# Editing a nanobody against a Chloroflexota NUDIX protein

The target was a NUDIX domain-containing protein from Chloroflexota.

Target sequence: MSTIKYCSSCATEMILKPFENINRFFCINCDRMEFIDPKVVTGVLFTIKSKVLLIQRNLEPQRGKWTFPAGFVDRGEKVEDAAIREVFEETGYIVELDKLIGVYSQKNDPIILIVYGGHVVGGEITDNSEVQSIQTFPIDKLPVLAFERDQKIIDEWMEQ

Starting nanobody, numbered sequentially rather than by an antibody scheme: QVQLQESGGGLVQAGGSLRLSCAASGNIREFLGMGWYRQAPGKEREFVAGIMGPDVTKYADSVKGRFTISRDNAKNTVYLQMNSLKPEDTAVYYCAVFQRDPLNPRKLYHYWGQGTQVTVSS

A model of the two together, with the target as the first chain:
Amino acid sequence: MSTIKYCSSCATEMILKPFENINRFFCINCDRMEFIDPKVVTGVLFTIKSKVLLIQRNLEPQRGKWTFPAGFVDRGEKVEDAAIREVFEETGYIVELDKLIGVYSQKNDPIILIVYGGHVVGGEITDNSEVQSIQTFPIDKLPVLAFERDQKIIDEWMEQ
Amino acid sequence: QVQLQESGGGLVQAGGSLRLSCAASGNIREFLGMGWYRQAPGKEREFVAGIMGPDVTKYADSVKGRFTISRDNAKNTVYLQMNSLKPEDTAVYYCAVFQRDPLNPRKLYHYWGQGTQVTVSS
């Protein structure tokens, strides 16, 4: 399904035009190319009393399934700040980051995911409308995870 | 180092209001997060309210709807507006801030204030 896109400056419908072996949106009125950025997501794995903290998603995709706290990095935000902020926003905990677990991407997926391991230094669990539930799980008894790669990422974290 | 000074505590009758302030000084960089905690005699320090980034706020259930946290970045100050105060709100209130290490972006330093007494009489 094709996507219709309008120039952010003049609202003219844009066309696709080849540039450096990639088709990009072009505004014929402004005579300029528009570049589409990837989306950066960051998240944190940490434990409470040796159990993994997971959130139960209250939004699509994968509503009702479990994952680690994560969210988008805002333009101009340091990725570490975004990771810490998303944990606070979704759980109420304040974490310090211990290490980078990995950077994950796939062909044709606009998401670049950056995952840290961390530990709690403050805050406490509070409600969040984007989250149905917050629970801790033993590593060997994880619930149904929201994303296929989540298990691999958790395994990599535990091996470090 | 960062120093924090709370002010605005005192004695108030139940149903009344107080506004706490926490002014930061010293080697200040952009604060990642700020918060208020309290400790009643014989109890552990407990979270009251927190603010991170420009506008992500969280409150303990016991104070939701009565307390409001805010910040003034130009003055490096965080506030706690406390309305409809109850005797069980009596405690020493502590300000805390979390600041990123400029050389290690994964490291947080947190700083605590000296505390200000809030006493709510029946």

All structures and binding outcomes were computed predictions, untested by experiment.

## Trial 1: V56Y/P105E

The binder's Val56, in CDR2, lay against target Phe88 and Glu89, and its Pro105, in CDR3, against target Glu80. Where V56Y/P105E was made, predicted affinity dropped steeply, leaving the starting design as the incumbent. No reliable binding pose emerged. Tyrosine may have crowded the target helix, or the new glutamate may have repelled Glu80.

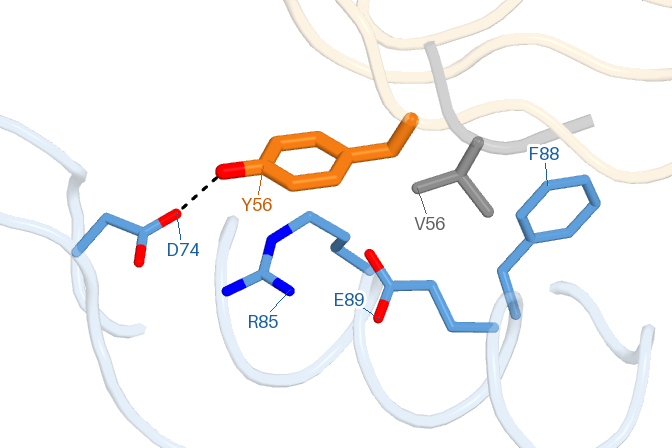
V56Y near target Arg85, Phe88 and Glu89, with the old side chain gray, the new one orange and target residues blue. Here and below, any dashes link polar atoms that lie close in one sampled model; a bond that most other predictions lack is treated as absent in the text.

## Trial 2: V56I/R100T

Binder Val56 was edited again, now with CDR3's Arg100, which formed a salt bridge to target Asp81. Should the binder carry V56I/R100T, the prediction ran, its affinity would rise, and this variant became the incumbent.

Ile56 kept valine's contacts and also reached target Arg85, while Thr100 hydrogen-bonded to target Lys78 and Asp81. Binder Leu108 traded a backbone hydrogen bond to target Glu96 for packing. Either isoleucine's extra carbon or threonine's compact polar group could have supplied the gain.

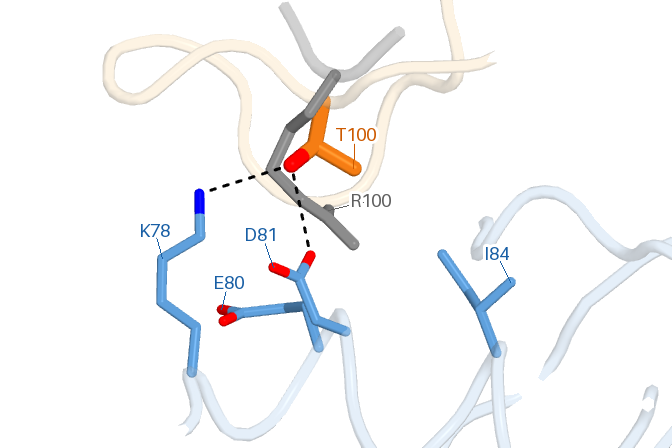
R100T beside target Lys78, Glu80, Asp81 and Ile84.

## Trial 3: F98Y

Phe98, in the binder's CDR3, rested on target Ile94. Binding was modelled for the F98Y variant, and the result was a gain over the incumbent, which it replaced. Tyr98 still rested on Ile94, so the contacts did not explain the improvement; the added hydroxyl perhaps suited a partly exposed site.

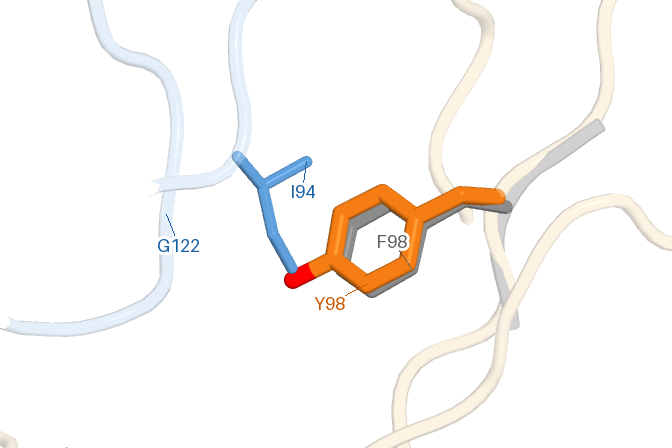
F98Y with target Ile94 and Gly122.

## Trial 4: R106W/L108W

In CDR3, Arg106 paired backbone to backbone with target Leu97 and lay against Leu97, Lys99 and Tyr116. The incumbent's Leu108 met target Glu96 through both packing and a backbone hydrogen bond. Variant R106W/L108W had a predicted affinity far below the incumbent's and was dropped.

Trp106 additionally reached target Asp98 and Leu100, and Trp108 reached target Ile84, Ile94 and Val121. However, both backbone hydrogen bonds vanished, as did binder Lys107's salt bridge to Glu96. The bulky rings probably displaced the loop from the target strand.

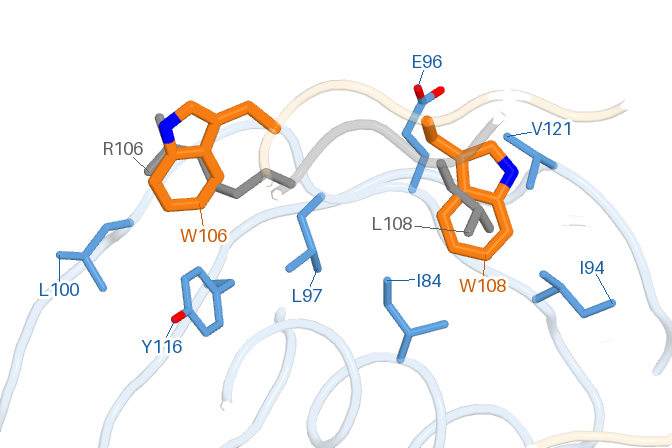
R106W/L108W among target Ile84, Ile94, Glu96, Leu97 and Tyr116.

## Trial 5: K58Y/L108H

CDR2's Lys58 touched target Phe88, Glu89, Gly92 and Thr126 and hydrogen-bonded to the Glu89 backbone; binder Leu108 adjoined target Glu96. Once K58Y/L108H was made, the predicted interaction was severely undermined, and the incumbent stayed. The variant could not be placed with confidence. A rigid ring may have fitted poorly at either site.

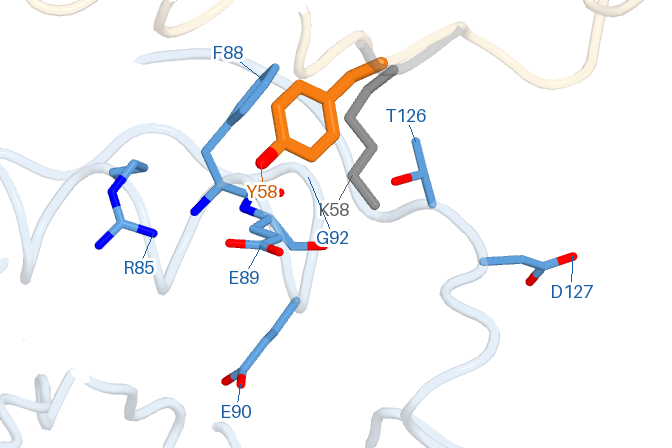
K58Y laid onto the earlier design's pose, near target Phe88, Glu89, Gly92 and Thr126.

## Trial 6: I51P/I56Y

In CDR2, Ile51 only grazed target Phe88, whereas Ile56 covered target Arg85, Phe88 and Glu89. Where I51P/I56Y was made, computed affinity plunged, and the pair was discarded. No dependable complex was found. Tyrosine at 56 again accompanied a loss, but proline, which lacks a backbone amide hydrogen, could itself have distorted CDR2.

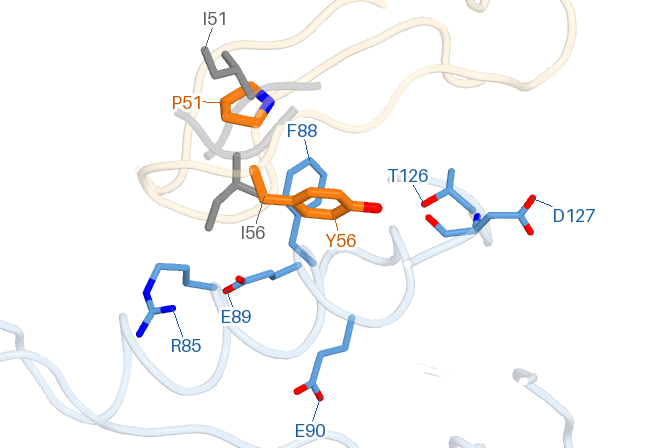
I51P/I56Y overlaid on the earlier design's pose, beside target Arg85, Phe88 and Glu89.

## Trial 7: Y98N/L108R

Binder Tyr98 contacted target Ile94, and binder Leu108 contacted target Glu96. Should the binder carry Y98N/L108R, its affinity was expected to fall sharply, so the incumbent stood. The pose was uncertain. Losing the aromatic cover over Ile94, or bringing a charge near that nonpolar surface, might have been responsible.

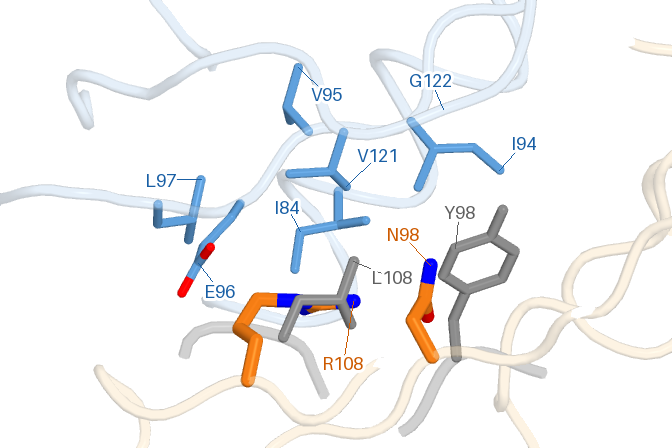
Y98N/L108R laid onto the earlier design's pose, with target Ile84, Ile94, Glu96 and Val121.

## Trial 8: G50P/I51N

The binder's Gly50 and Ile51, at the start of CDR2, made only glancing contact with target Phe88. Binding was examined for G50P/I51N, and the predicted result was a heavy loss; neither edit was kept. No convincing pose remained. With so little direct contact at stake, a strained backbone or disturbed packing within the nanobody seemed the likelier cause.

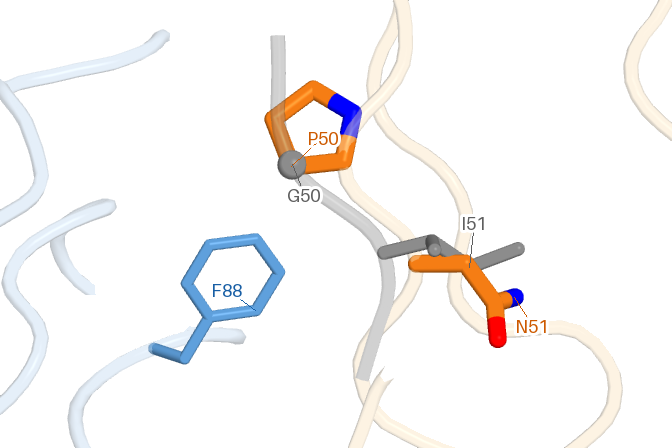
G50P/I51N next to target Phe88.

## Trial 9: K107R/L108Y

Binder Lys107 and Leu108 both engaged target Glu96, by a salt bridge and a backbone hydrogen bond respectively. Variant K107R/L108Y showed greatly decreased predicted affinity and was set aside.

Arg107 scarcely reached Glu96 despite retaining the charge, while Tyr108 instead met target Ile84 and hydrogen-bonded to target Asp81. These new helix contacts apparently could not replace the hold on the strand.

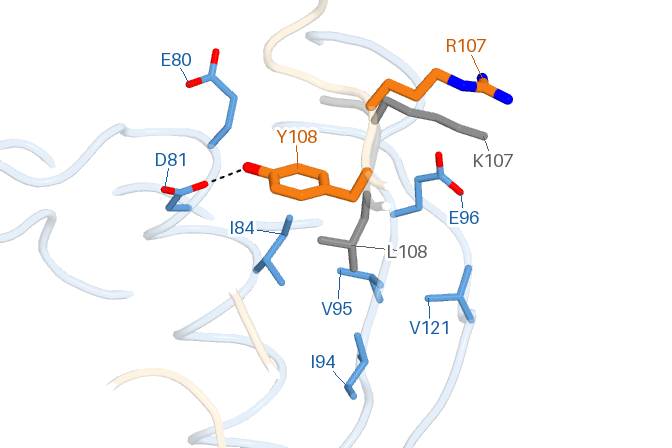
K107R/L108Y with target Asp81, Ile84 and Glu96.

## Trial 10: G33I/M52L

CDR1's Gly33 had no persistent target contact, while CDR2's Met52 spanned target Ile84, Arg85, Phe88 and Ile94. Once G33I/M52L was made, the modelled interaction was strengthened, and both edits entered the incumbent.

Ile33 settled against Phe88 and Ile94, and Leu52 kept only Arg85 and Phe88. Binder Tyr98 gained contact with target Val121, while binder Lys107 lost its packing against target Glu96 but kept the salt bridge. Two branched side chains plausibly covered the hydrophobic patch better than one flexible methionine, although neither edit was tested alone.

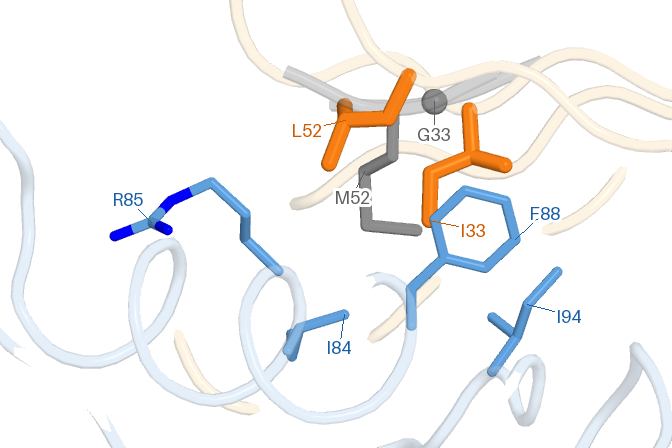
G33I/M52L beside target Ile84, Arg85, Phe88 and Ile94.

## Trial 11: R106L

Binder Arg106, lying along target Leu97, Lys99 and Tyr116, was now changed alone. Where R106L was made, predicted affinity was roughly preserved, and the incumbent remained. Leucine kept those contacts and the backbone hydrogen bond with Leu97, suggesting that arginine's charge was dispensable.

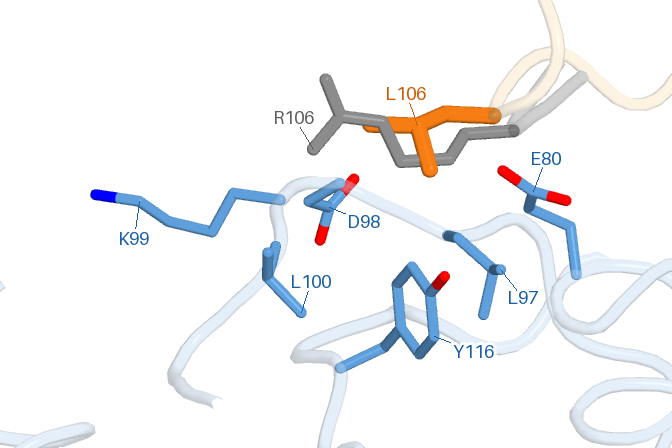
R106L with target Leu97, Lys99 and Tyr116.

## Trial 12: I56K/K58H

Binder Ile56 and Lys58 shared contacts with target Phe88 and Glu89. Should the binder carry I56K/K58H, its affinity was predicted to hold about steady, so the pair was not adopted.

Lys56 touched only Glu89. His58 hydrogen-bonded to target Thr126 and to the backbones of Phe88 and Glu89. These added polar contacts may have offset the packing lost at position 56.

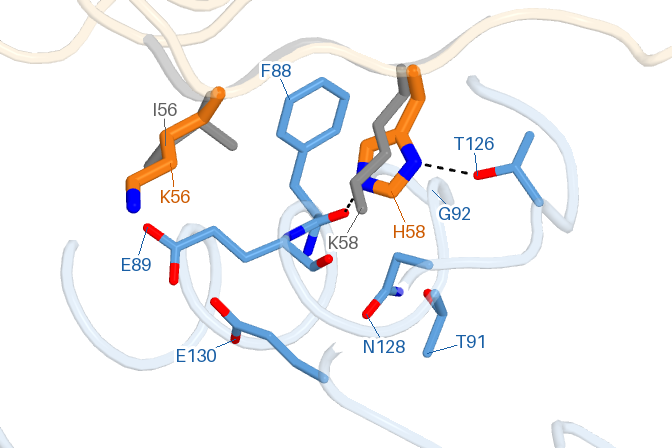
I56K/K58H near target Phe88, Glu89, Gly92 and Thr126.

## Trial 13: F31L/K58I

CDR1's Phe31 leaned on target Asp81 and Ile84, and binder Lys58 hydrogen-bonded to the target's Glu89 backbone. Binding was computed for F31L/K58I, and the result was approximate parity with the incumbent, which was retained.

Leu31 made no lasting contact, and Ile58 lost Glu89 but kept target Phe88, Gly92 and Thr126. Binder Thr100 lost its hydrogen bond to Asp81. A new salt bridge from binder Glu30 to target Lys78 perhaps compensated, although Glu30 also approached the like-charged Asp81.

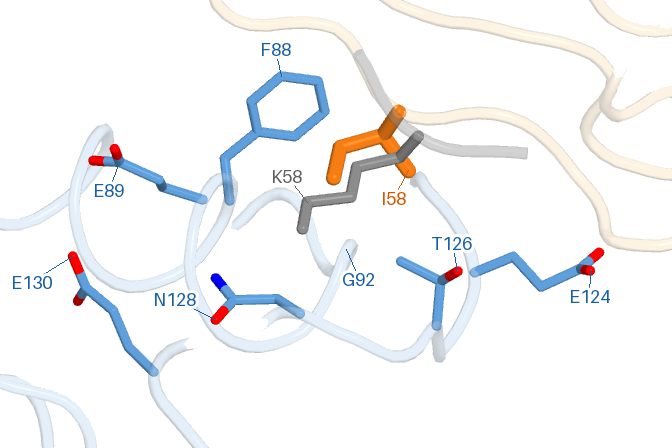
K58I beside target Phe88, Glu89, Gly92 and Thr126.

## Trial 14: G50Q/I56A

Binder Gly50 just brushed target Phe88, while binder Ile56 lay across target Arg85, Phe88 and Glu89. Variant G50Q/I56A fell far short of the incumbent in predicted affinity and was rejected.

Gln50 reached target Phe88 and Ile94, but Ala56 hardly met the helix. Binder Lys64 gained a salt bridge to target Asp127, and binder Tyr98 a hydrogen bond to the target's Val121 backbone. Lost packing at 56, or a polar amide on the hydrophobic patch, presumably outweighed these additions.

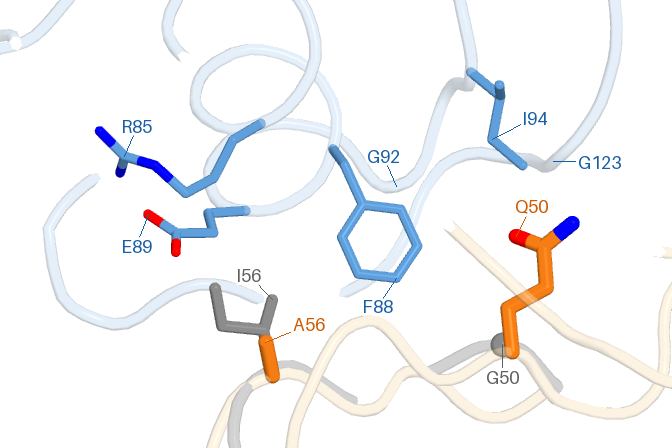
G50Q/I56A with target Arg85, Phe88, Glu89 and Ile94.

## Trial 15: L103A/H110P

Neither Leu103 nor His110, both in CDR3, touched the target consistently. Once L103A/H110P was made, the predicted interaction was essentially preserved, and the incumbent stayed. The new residues also made no steady contact, which probably explained the tolerance. Binder Lys107 regained packing against target Glu96.

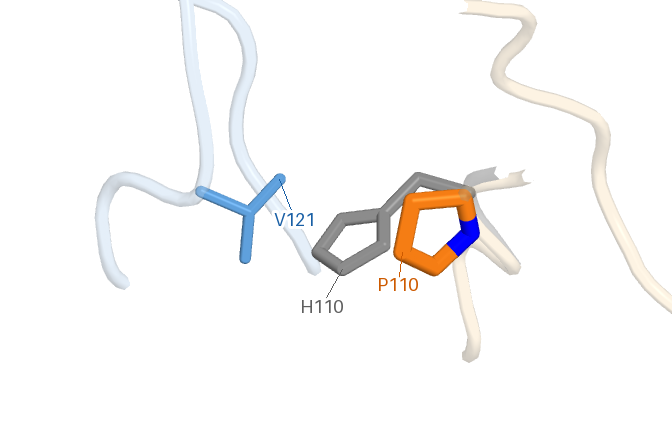
H110P with target Val121.

## Trial 16: I51L/R106H

Binder Ile51 skimmed target Phe88, and binder Arg106 paired with target Leu97 while touching Lys99 and Tyr116. Where I51L/R106H was made, predicted affinity declined, and the edits were left behind. Both replacements kept their predecessors' contacts, so the contacts offered no explanation.

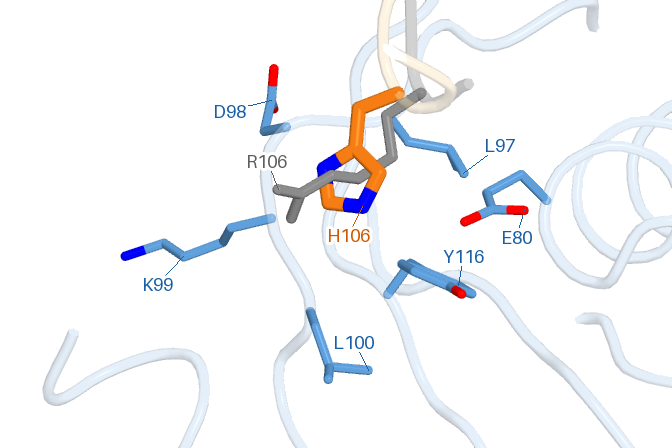
R106H near target Leu97, Lys99 and Tyr116.

## Trial 17: Y98W

Binder Tyr98 sat against target Ile94 and Val121. Should the binder carry Y98W, its affinity was expected to stay about level, so tyrosine was retained. Trp98 touched target Ile94 and Gly122 and hydrogen-bonded to the Val121 backbone. The site seemed to have room for a larger aromatic ring.

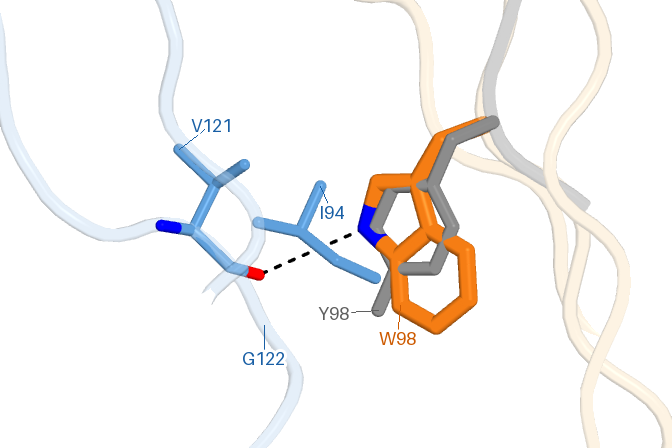
Y98W beside target Ile94, Val121 and Gly122.

## The design carrying G33I/M52L/V56I/F98Y/R100T

The best design combined the edits of trials 2, 3 and 10. It was predicted to bind far better than the starting nanobody, with a confidently modelled interface.

Final sequence: QVQLQESGGGLVQAGGSLRLSCAASGNIREFLIMGWYRQAPGKEREFVAGILGPDITKYADSVKGRFTISRDNAKNTVYLQMNSLKPEDTAVYYCAVYQTDPLNPRKLYHYWGQGTQVTVSS

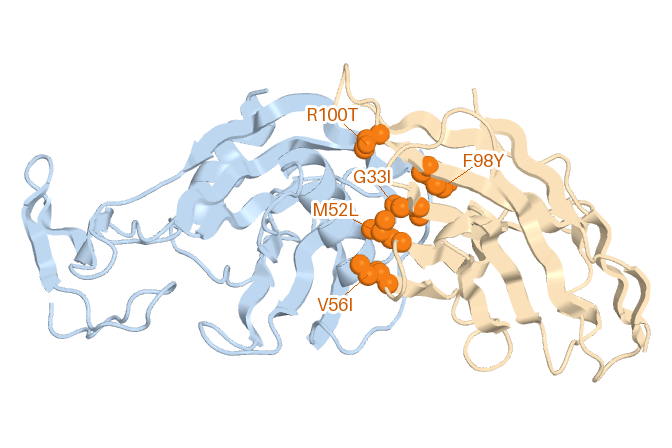
The whole final complex, with the target pale blue, the binder pale orange and side chains that differ from the start as orange spheres.

## What the target wanted from a binder

The predictions favored nonpolar cover over target Phe88, Ile94 and their neighbors, supplied by branched aliphatic side chains at binder positions 33, 52 and 56 and an aromatic ring at 98. There, tyrosine outperformed phenylalanine, the only gain traced to a single edit, and tryptophan did about as well as tyrosine.

Polar contacts surrounded this patch: binder Thr100 with target Asp81, binder Lys107 with target Glu96, and the backbone of binder residue 106 with target Leu97. In the unedited framework, Tyr37 hydrogen-bonded to the target's Gly123 backbone, and Phe47 lay against target Gly123 and Glu124. Binder position 106 accepted arginine or leucine, and Lys58 could become histidine or isoleucine within the pairs tried.

The predictions also favored keeping the binder's Gly50, Ile51 and Leu108. Every variant that altered one fared worse, as did those with tyrosine or alanine at 56, although all carried a second edit that left the blame uncertain. Bulky replacements that loosened CDR3 from the target's Glu96 and Leu97 strand appeared best avoided, even when they added contacts elsewhere.